# Reading a nanobody interface on an MPN domain-containing protein

A loop phenylalanine, lying near a helix rich in charged side chains, is the most distinctive residue of this site on an MPN domain-containing protein. The binder is a nanobody. Every structure here is predicted, and every statement about binding is inferred from those models rather than measured.

Target sequence: MIVLDNDVQKIIVQHAVDTYPDECCGFLYGNEDSNGRRIISLARVVKNAKDGDKGRRFEISPQDYIAAEKYAEEQQLELLGVYHSHPDHPAIPSEHDRAAAQPFFSYLIISVNNKEPGAIRSWRLNDDGQFDEENNHLITM

Starting nanobody: EVQLVESGGGLVQAGESLRLSCAASGSTFNIRSMGWYRQPPGKQREGVAAIYRLGFTDYAESVKGRFAISKANAKNTVYLQMNSLRPEDTAVYYCKVFQRIQNYWGQGTQVTVSS

The two are predicted to dock like this:
């Protein structure tokens, strides 16, 4: 289960809409509680480092990943996931998304259809290396 | 709790090599990075090298190209290969493990490089 603070959701939605028709991406930070619930309290935008077609693919550089881990340490937060947008496609991971995924991250996907924000869904790799959907909830603040 | 066991320190001559090891045991899930710091005589502790969960590494500028950090995935053990050692590398070397949001430190191992 993943829970997004309202400010986090606003950042992700605005970033996805502003980047349309390209894929946007960024990092999700927060804490995991004793029940395995992930509370996302901070999102940071990162540059989509994909060469070529950014409308259908995204990439995060090794340098940006290292910087994200250092930032999490400085903030005393956990680096819990990655978000990205699907312009004109459902919030369902592609095979490319699955092949690039890490089992310890939540993968939040927002669809953007014709510049309008759509569904936000979250996914995690299971023990067979396939994505299972992670239930998500908004914290109304 | 994470417990750290360091080994591999000693006295060597300039230009020689040494390999440090650090084994993490106890409650070792959610280790986010493992690395090495050093404290030269009369100076503050400084970062040397770190390895992150995805295998990415980061090095202090003064050791790039001479030191290499690696991890034995199955055992939560990190190694520091120190080549072309210089007298200024003389220090107590500390293993550091960052688990979840907490840092754990080893007891330190002395490395002395004579000219």
């Amino acid at each position: 289960m993943i829970v997004l603070d309202n400010d986090v959701q606003k950042i992700i939605v605005q970033h996805a809409v502003d980047t349309y028709p390209d894929e946007c991406c960024g990092f999700l930070y927060g804490n995991e509680d004793s029940n395995g619930r992930r509370i996302i309290s901070l999102a940071r935008v990162v540059k989509n480092a994909k060469d070529g077609d950014k409308g259908r693919r995204f990439e995060i550089s090794p340098q940006d990943y290292i910087a994200a881990e250092k930032y999490a340490e400085e903030q005393q937060l956990e680096l819990l996931g990655v978000y990205h947008s699907h312009p004109d496609h459902p919030a369902i991971p592609s095979e490319h998304d699955r092949a690039a995924a890490q089992p310890f991250f939540s993968y939040l996907i927002i669809s953007v259809n014709n510049k309008e924000p759509g569904a936000i869904r979250s996914w995690r790799l299971n023990d067979d290396g396939q994505f299972d959907e992670e239930n998500n909830h908004l914290i109304t603040m | 709790e994470v417990q750290l066991v360091e080994s591999g320190g000693g006295l060597v001559q300039a230009g020689e090599s040494l390999r440090l090891s650090c084994a993490a045991s106890g409650s070792t899930f959610n280790i986010r990075s493992m690395g090495w710091y050093r404290q030269p005589p009369g100076k503050q502790r400084e970062g040397v090298a770190a390895i992150y969960r995805l295998g990415f590494t980061d090095y202090a500028e003064s050791v790039k190209g001479r030191f290499a950090i690696s991890k034995a995935n199955a055992k939560n053990t990190v190694y520091l290969q120190m080549n072309s050692l210089r007298p200024e590398d003389t220090a107590v070397y500390y293993c550091k493990v960052f688990q979840r949001i907490q840092n754990y430190w080893g007891q330190g191992t002395q490395v002395t490089v004579s000219s």

Numbering runs sequentially along each chain, without an antibody scheme. Each variant is built on and compared with the template, the best design so far. All substitutions are in the nanobody.

## 1. F98I

Problem: What happens when Phe98 in CDR3 becomes a branched isoleucine?

Solution: F98I gives a large predicted gain and becomes the template. Both side chains pack against target Glu73. Binder Arg32 gains a hydrogen bond to the target's Glu69 backbone, and binder Asp58 meets Ile66. Meanwhile, binder Arg53 loses its Glu69 salt bridge and Leu54 leaves target Phe104. These trades do not clearly explain the gain.

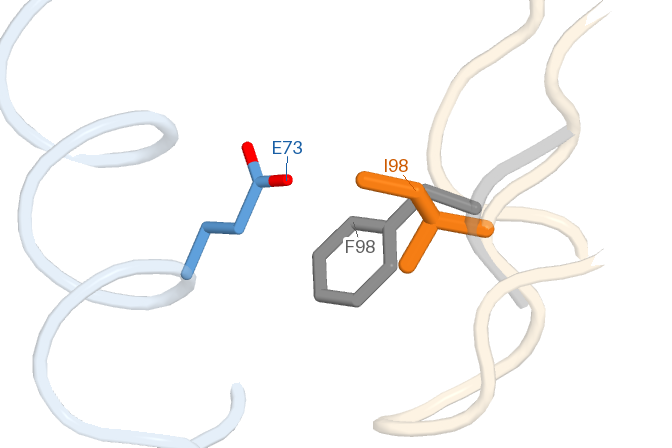
F98I beside target Glu73, with the old side chain gray, the new one orange and the target's residues blue. In every panel, a dashed line is a polar contact in that particular model; the text follows the consensus of the predictions, so the two can differ.

## 2. L54S

Problem: How does a small, polar serine do in place of CDR2's Leu54?

Solution: L54S underperforms in silico. Leucine rests against target Tyr65, Gln102 and Phe105, whereas serine only grazes Gln102. The aromatic patch probably needs more nonpolar bulk.

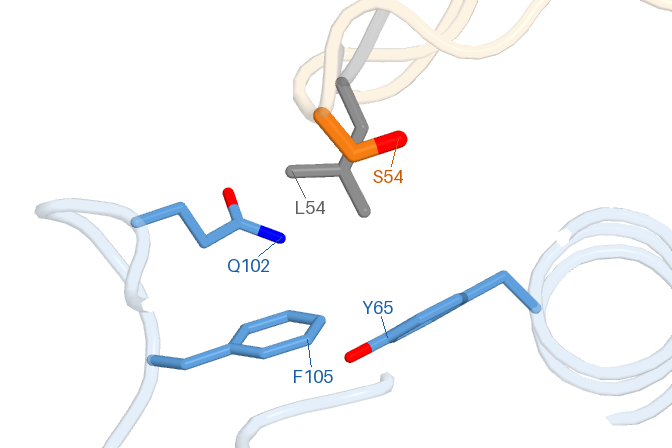
L54S with target Tyr65, Gln102 and Phe105.

## 3. R53I, L54F and R100G

Problem: What follows from R53I and L54F in CDR2, plus R100G in CDR3?

Solution: The predicted loss is large, and the nanobody cannot be placed reliably. In the template, Arg53 lies against target Phe104 and Leu54 against the aromatic patch. Arg100 forms a salt bridge with target Glu78 and a hydrogen bond to the Glu32 backbone. No single substitution can be blamed.

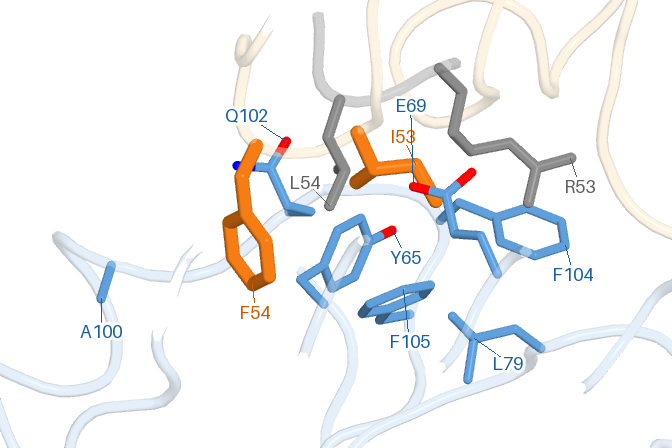
L54F and R53I near target Tyr65, Glu69, Phe104 and Phe105.

## 4. Y52F, R53I and L54F

Problem: How does CDR2 respond to Y52F, R53I and L54F together?

Solution: This variant shows a predicted loss. Phe52 keeps tyrosine's packing on target Ile66 and Glu69, and Ile53 still meets Phe104. However, Phe54 misses target Tyr65, and binder Arg32 loses its hydrogen bonds to the Glu69 and Leu77 backbones. Either change could contribute.

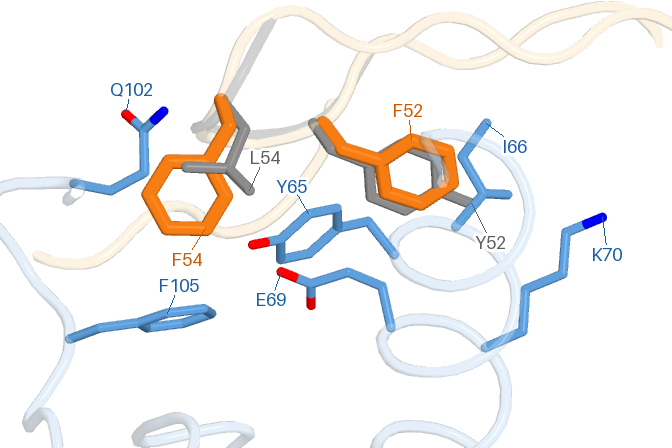
L54F and Y52F with target Tyr65, Ile66, Glu69 and Phe105.

## 5. R32Q and Y52F

Problem: What does pairing R32Q in CDR1 with Y52F do?

Solution: The pair underperforms in silico. Arg32 forms a salt bridge with target Glu69 and bonds to the Glu69 and Leu77 backbones, while the shorter, neutral glutamine only brushes Leu77 and Glu78. Phe52 loses target Ile66. Binder Lys96 and Arg100 also lose their salt bridges, which new contacts from binder Ser33 and Asp58 apparently cannot offset.

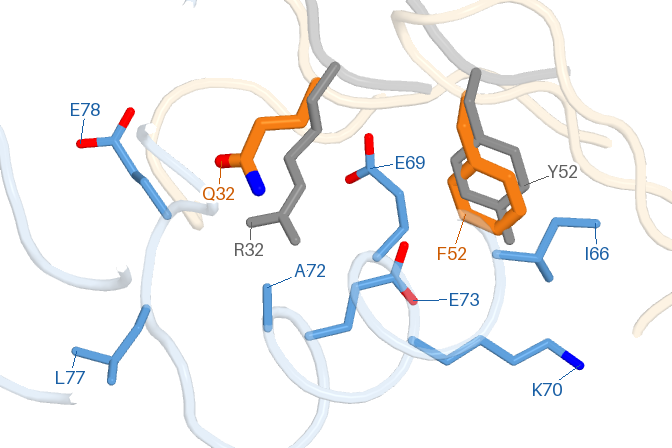
Y52F and R32Q with target Ile66, Glu69, Leu77 and Glu78.

## 6. R32H, I98Y and Q102R

Problem: How does R32H fare alongside I98Y and Q102R in CDR3?

Solution: The variant outperforms the template in silico and replaces it. His32 trades arginine's contacts for packing and a hydrogen bond with target Glu78. Tyr98 keeps the Glu73 packing and bonds to the target's Leu77 backbone, presumably through its hydroxyl. Binder position 102 makes no consistent contact with either side chain.

Binder Ser33 now bonds to target Glu73, and Arg53 to Glu69 and the Leu79 backbone. Some contacts disappear, including binder Arg100's salt bridge. The new polar network may explain the gain, but no substitution is isolated.

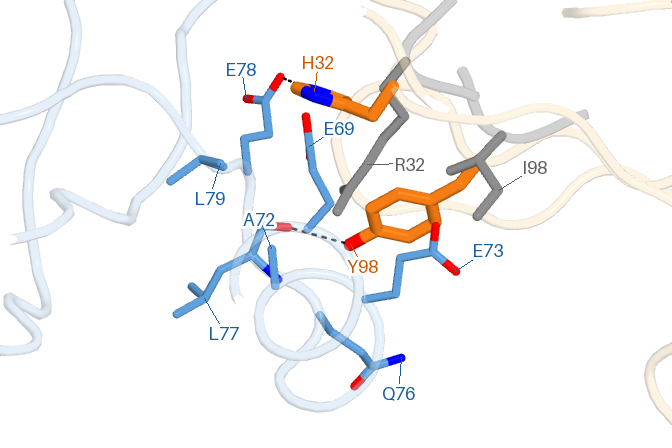
R32H and I98Y with target Glu69, Glu73, Leu77 and Glu78.

## 7. S33N

Problem: Does asparagine differ from serine at position 33 in CDR1?

Solution: S33N is about level in silico and is not retained. Both residues hydrogen-bond to target Glu73, suggesting that either neutral donor serves.

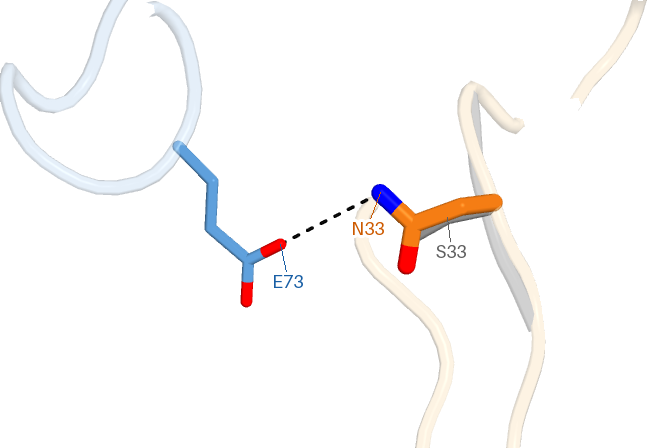
S33N beside target Glu73.

## 8. S33D, Y52H and D58F

Problem: What comes of S33D in CDR1 with Y52H and D58F in CDR2?

Solution: A large predicted loss results, with no dependable binding geometry. Asp33 would put a negative charge where serine bonds to target Glu73. His52 offers a smaller ring to target Ile66 and Glu69, and Phe58 cannot reproduce aspartate's salt bridge with Lys70. Each is a plausible cause.

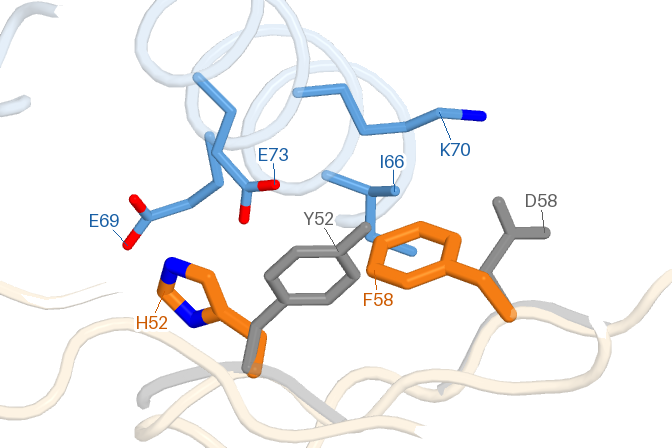
Y52H and D58F, overlaid on the template's pose, with target Ile66, Glu69 and Lys70.

## 9. R53I and R100K

Problem: What is the effect of combining R53I with R100K?

Solution: There is little predicted change, so the template stays. Ile53 keeps target Phe104 but gives up arginine's bonds to Glu69 and Leu79. Lys100 still packs on target Glu78, without the backbone bonds to Glu32 and Asp33. Binder Asn30 bonds to Glu78 and joins His32 against target Phe104 as Leu54 leaves it, perhaps balancing the losses.

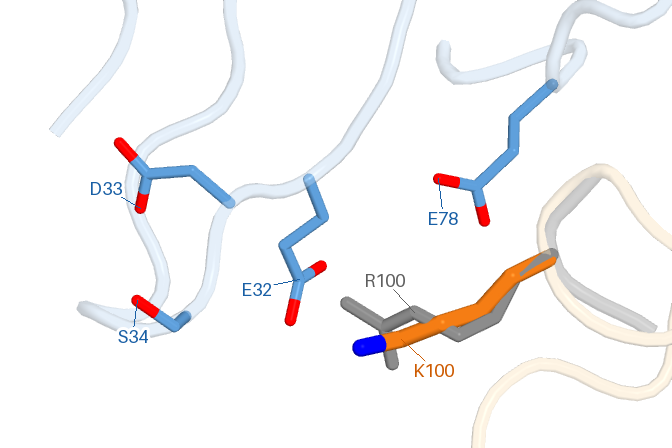
R100K with target Glu32, Asp33 and Glu78.

## 10. R100Y

Problem: How does an aromatic ring do at position 100?

Solution: R100Y brings a predicted loss. Arginine bonds to the target's Glu32 and Asp33 backbones and lies against Glu78, whereas tyrosine scarcely reaches Glu78. A bulky, uncharged ring may fit this acidic area poorly.

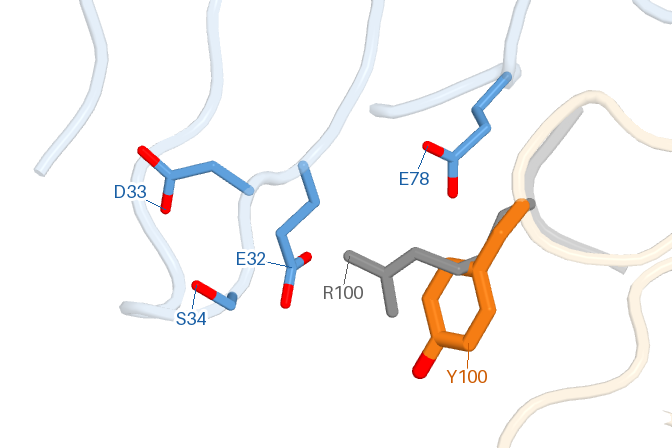
R100Y with target Glu32, Asp33 and Glu78.

## 11. Y52K

Problem: What happens when Tyr52 in CDR2 becomes lysine?

Solution: Y52K underperforms by a wide margin in silico, and its placement is uncertain. Tyrosine covers target Ile66 and Glu69. Although lysine could complement the glutamate, it probably cannot replace the ring's broad packing surface, and target Lys70 is nearby.

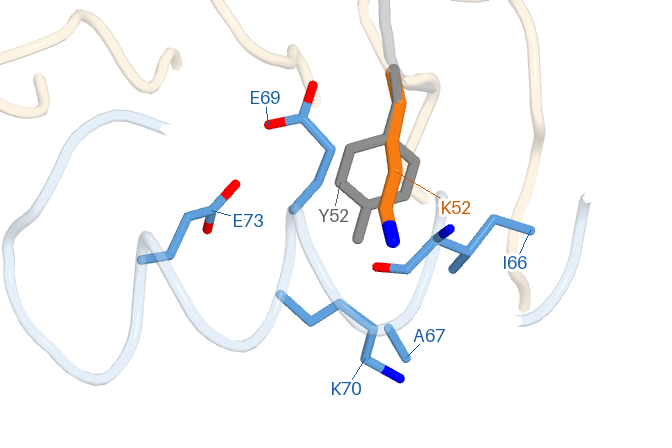
Y52K, overlaid on the template's pose, with target Ile66, Glu69 and Lys70.

## 12. N30D, R53H and Y98F

Problem: How do N30D, R53H and Y98F, one in each CDR, act together?

Solution: They produce a large predicted loss and no trustworthy complex. Asp30 adds negative charge where asparagine skims target Glu32 and Glu78. His53 is unlikely to keep arginine's Glu69 salt bridge, and Phe98 lacks a hydroxyl for the target's Leu77 backbone. Their effects cannot be separated.

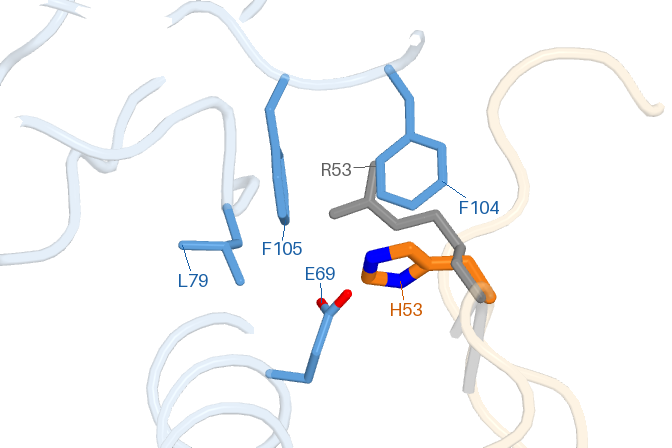
R53H, overlaid on the template's pose, with target Glu69, Leu79 and Phe104.

## 13. Y52F, R53G and Y98F

Problem: What results from Y52F and Y98F combined with R53G?

Solution: The variant falls far below the template in silico, with no well-defined placement. Both tyrosines lose their hydroxyls, and glycine leaves no side chain to meet target Glu69, Leu79 or Phe104. The loss may be cumulative.

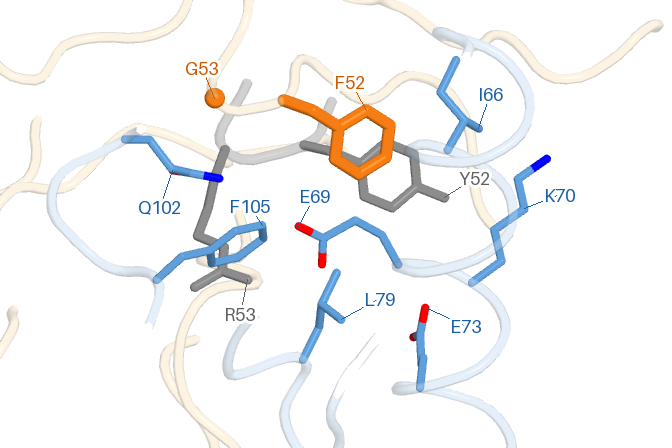
Y52F and R53G near target Ile66, Glu69 and Leu79.

## 14. R100K

Problem: What does R100K do on its own?

Solution: The predicted outcome is essentially unchanged, and the template stands. Lysine keeps the Glu78 packing and Glu32 backbone bond on the target, exchanging the Asp33 bond for a Glu78 salt bridge. This suggests that R53I is also roughly neutral in variant 9.

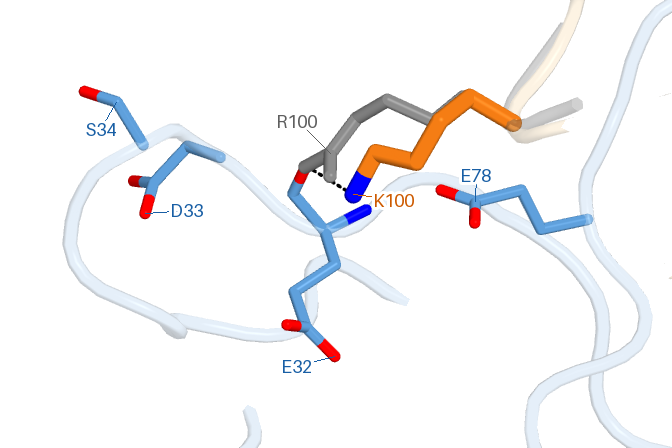
R100K with target Glu32, Asp33 and Glu78.

## 15. N30K

Problem: How does a positive charge do at position 30 in CDR1?

Solution: N30K roughly ties in silico and is not carried forward. Asparagine only skims target Glu32 and Glu78. Lysine forms a salt bridge with Glu32 but approaches target Arg38, so attraction and repulsion may cancel.

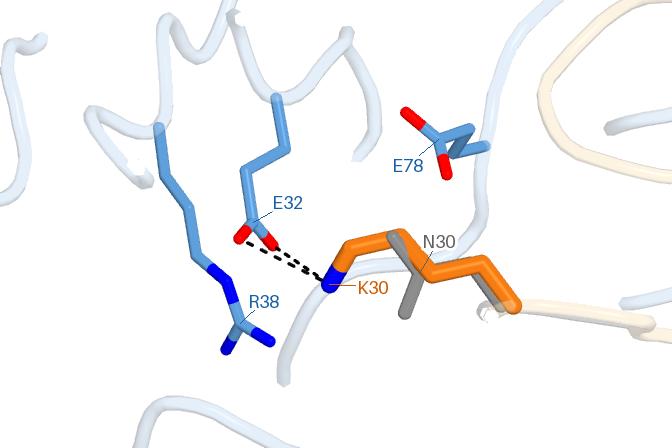
N30K with target Glu32, Arg38 and Glu78.

## 16. R53M and R100G

Problem: What happens when R53M and R100G replace two arginines?

Solution: The pair delivers a predicted gain and becomes the template. Met53 keeps target Phe104 without arginine's polar bonds, and Gly100 only grazes Leu77 and Glu78. Binder Asn30 now bonds to target Glu32 and Glu78 and packs on Phe104, which Leu54 leaves. Glycine may make room for Asn30, but variant 9 shows a similar shift without a gain, so the explanation is incomplete.

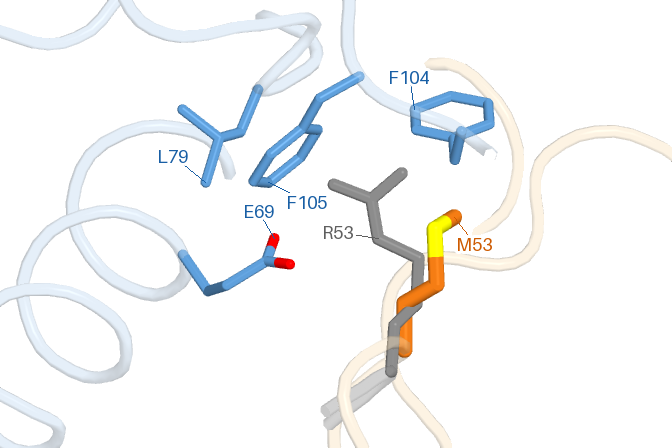
R53M with target Glu69, Leu79, Phe104 and Phe105.

## What the predictions favor

Variant 16 is the best design overall, with a confidently modelled interface and a large predicted gain over the start. It carries R32H, R53M, F98Y, R100G and Q102R.

Final nanobody: EVQLVESGGGLVQAGESLRLSCAASGSTFNIHSMGWYRQPPGKQREGVAAIYMLGFTDYAESVKGRFAISKANAKNTVYLQMNSLRPEDTAVYYCKVYQGIRNYWGQGTQVTVSS

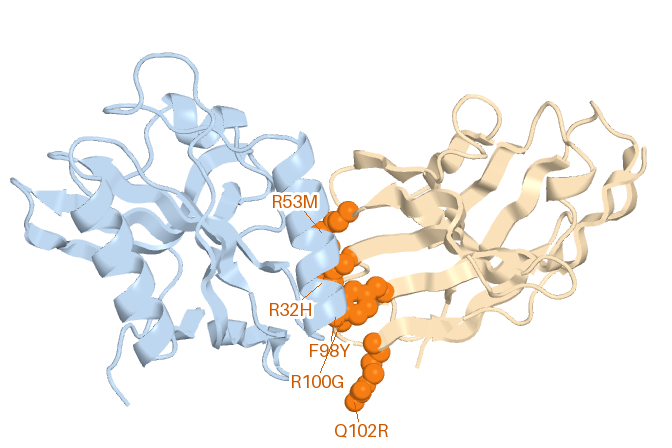
The final complex, with the target pale blue, the binder pale orange and side chains that differ from the start as orange spheres.

The predictions favor CDR2 packing across the target's helix and aromatic patch: Tyr52 on Ile66, Glu69 and Lys70, Leu54 on Tyr65, Gln102 and Phe105, and a nonpolar Met53 on Phe104. Every variant replacing Tyr52 or Leu54 underperforms, though only Y52K and L54S are isolated.

Polar contacts surround this packing. Binder Asn30 and His32 bond to target Glu78, Tyr98 reaches the Leu77 backbone, and Asp58 and Lys96 pair with target Lys70 and Glu73. Lys96 is never varied, nor are the hydrophobic Phe56 and Ile101, so their importance rests on contacts alone.

The models accept a neutral donor at binder position 33, and arginine, lysine or, alongside Met53, glycine at 100. They disfavor lysine at 52, serine at 54 and tyrosine at 100. More tentatively, they argue against acidic residues at 30 and 33, which face the target's glutamates.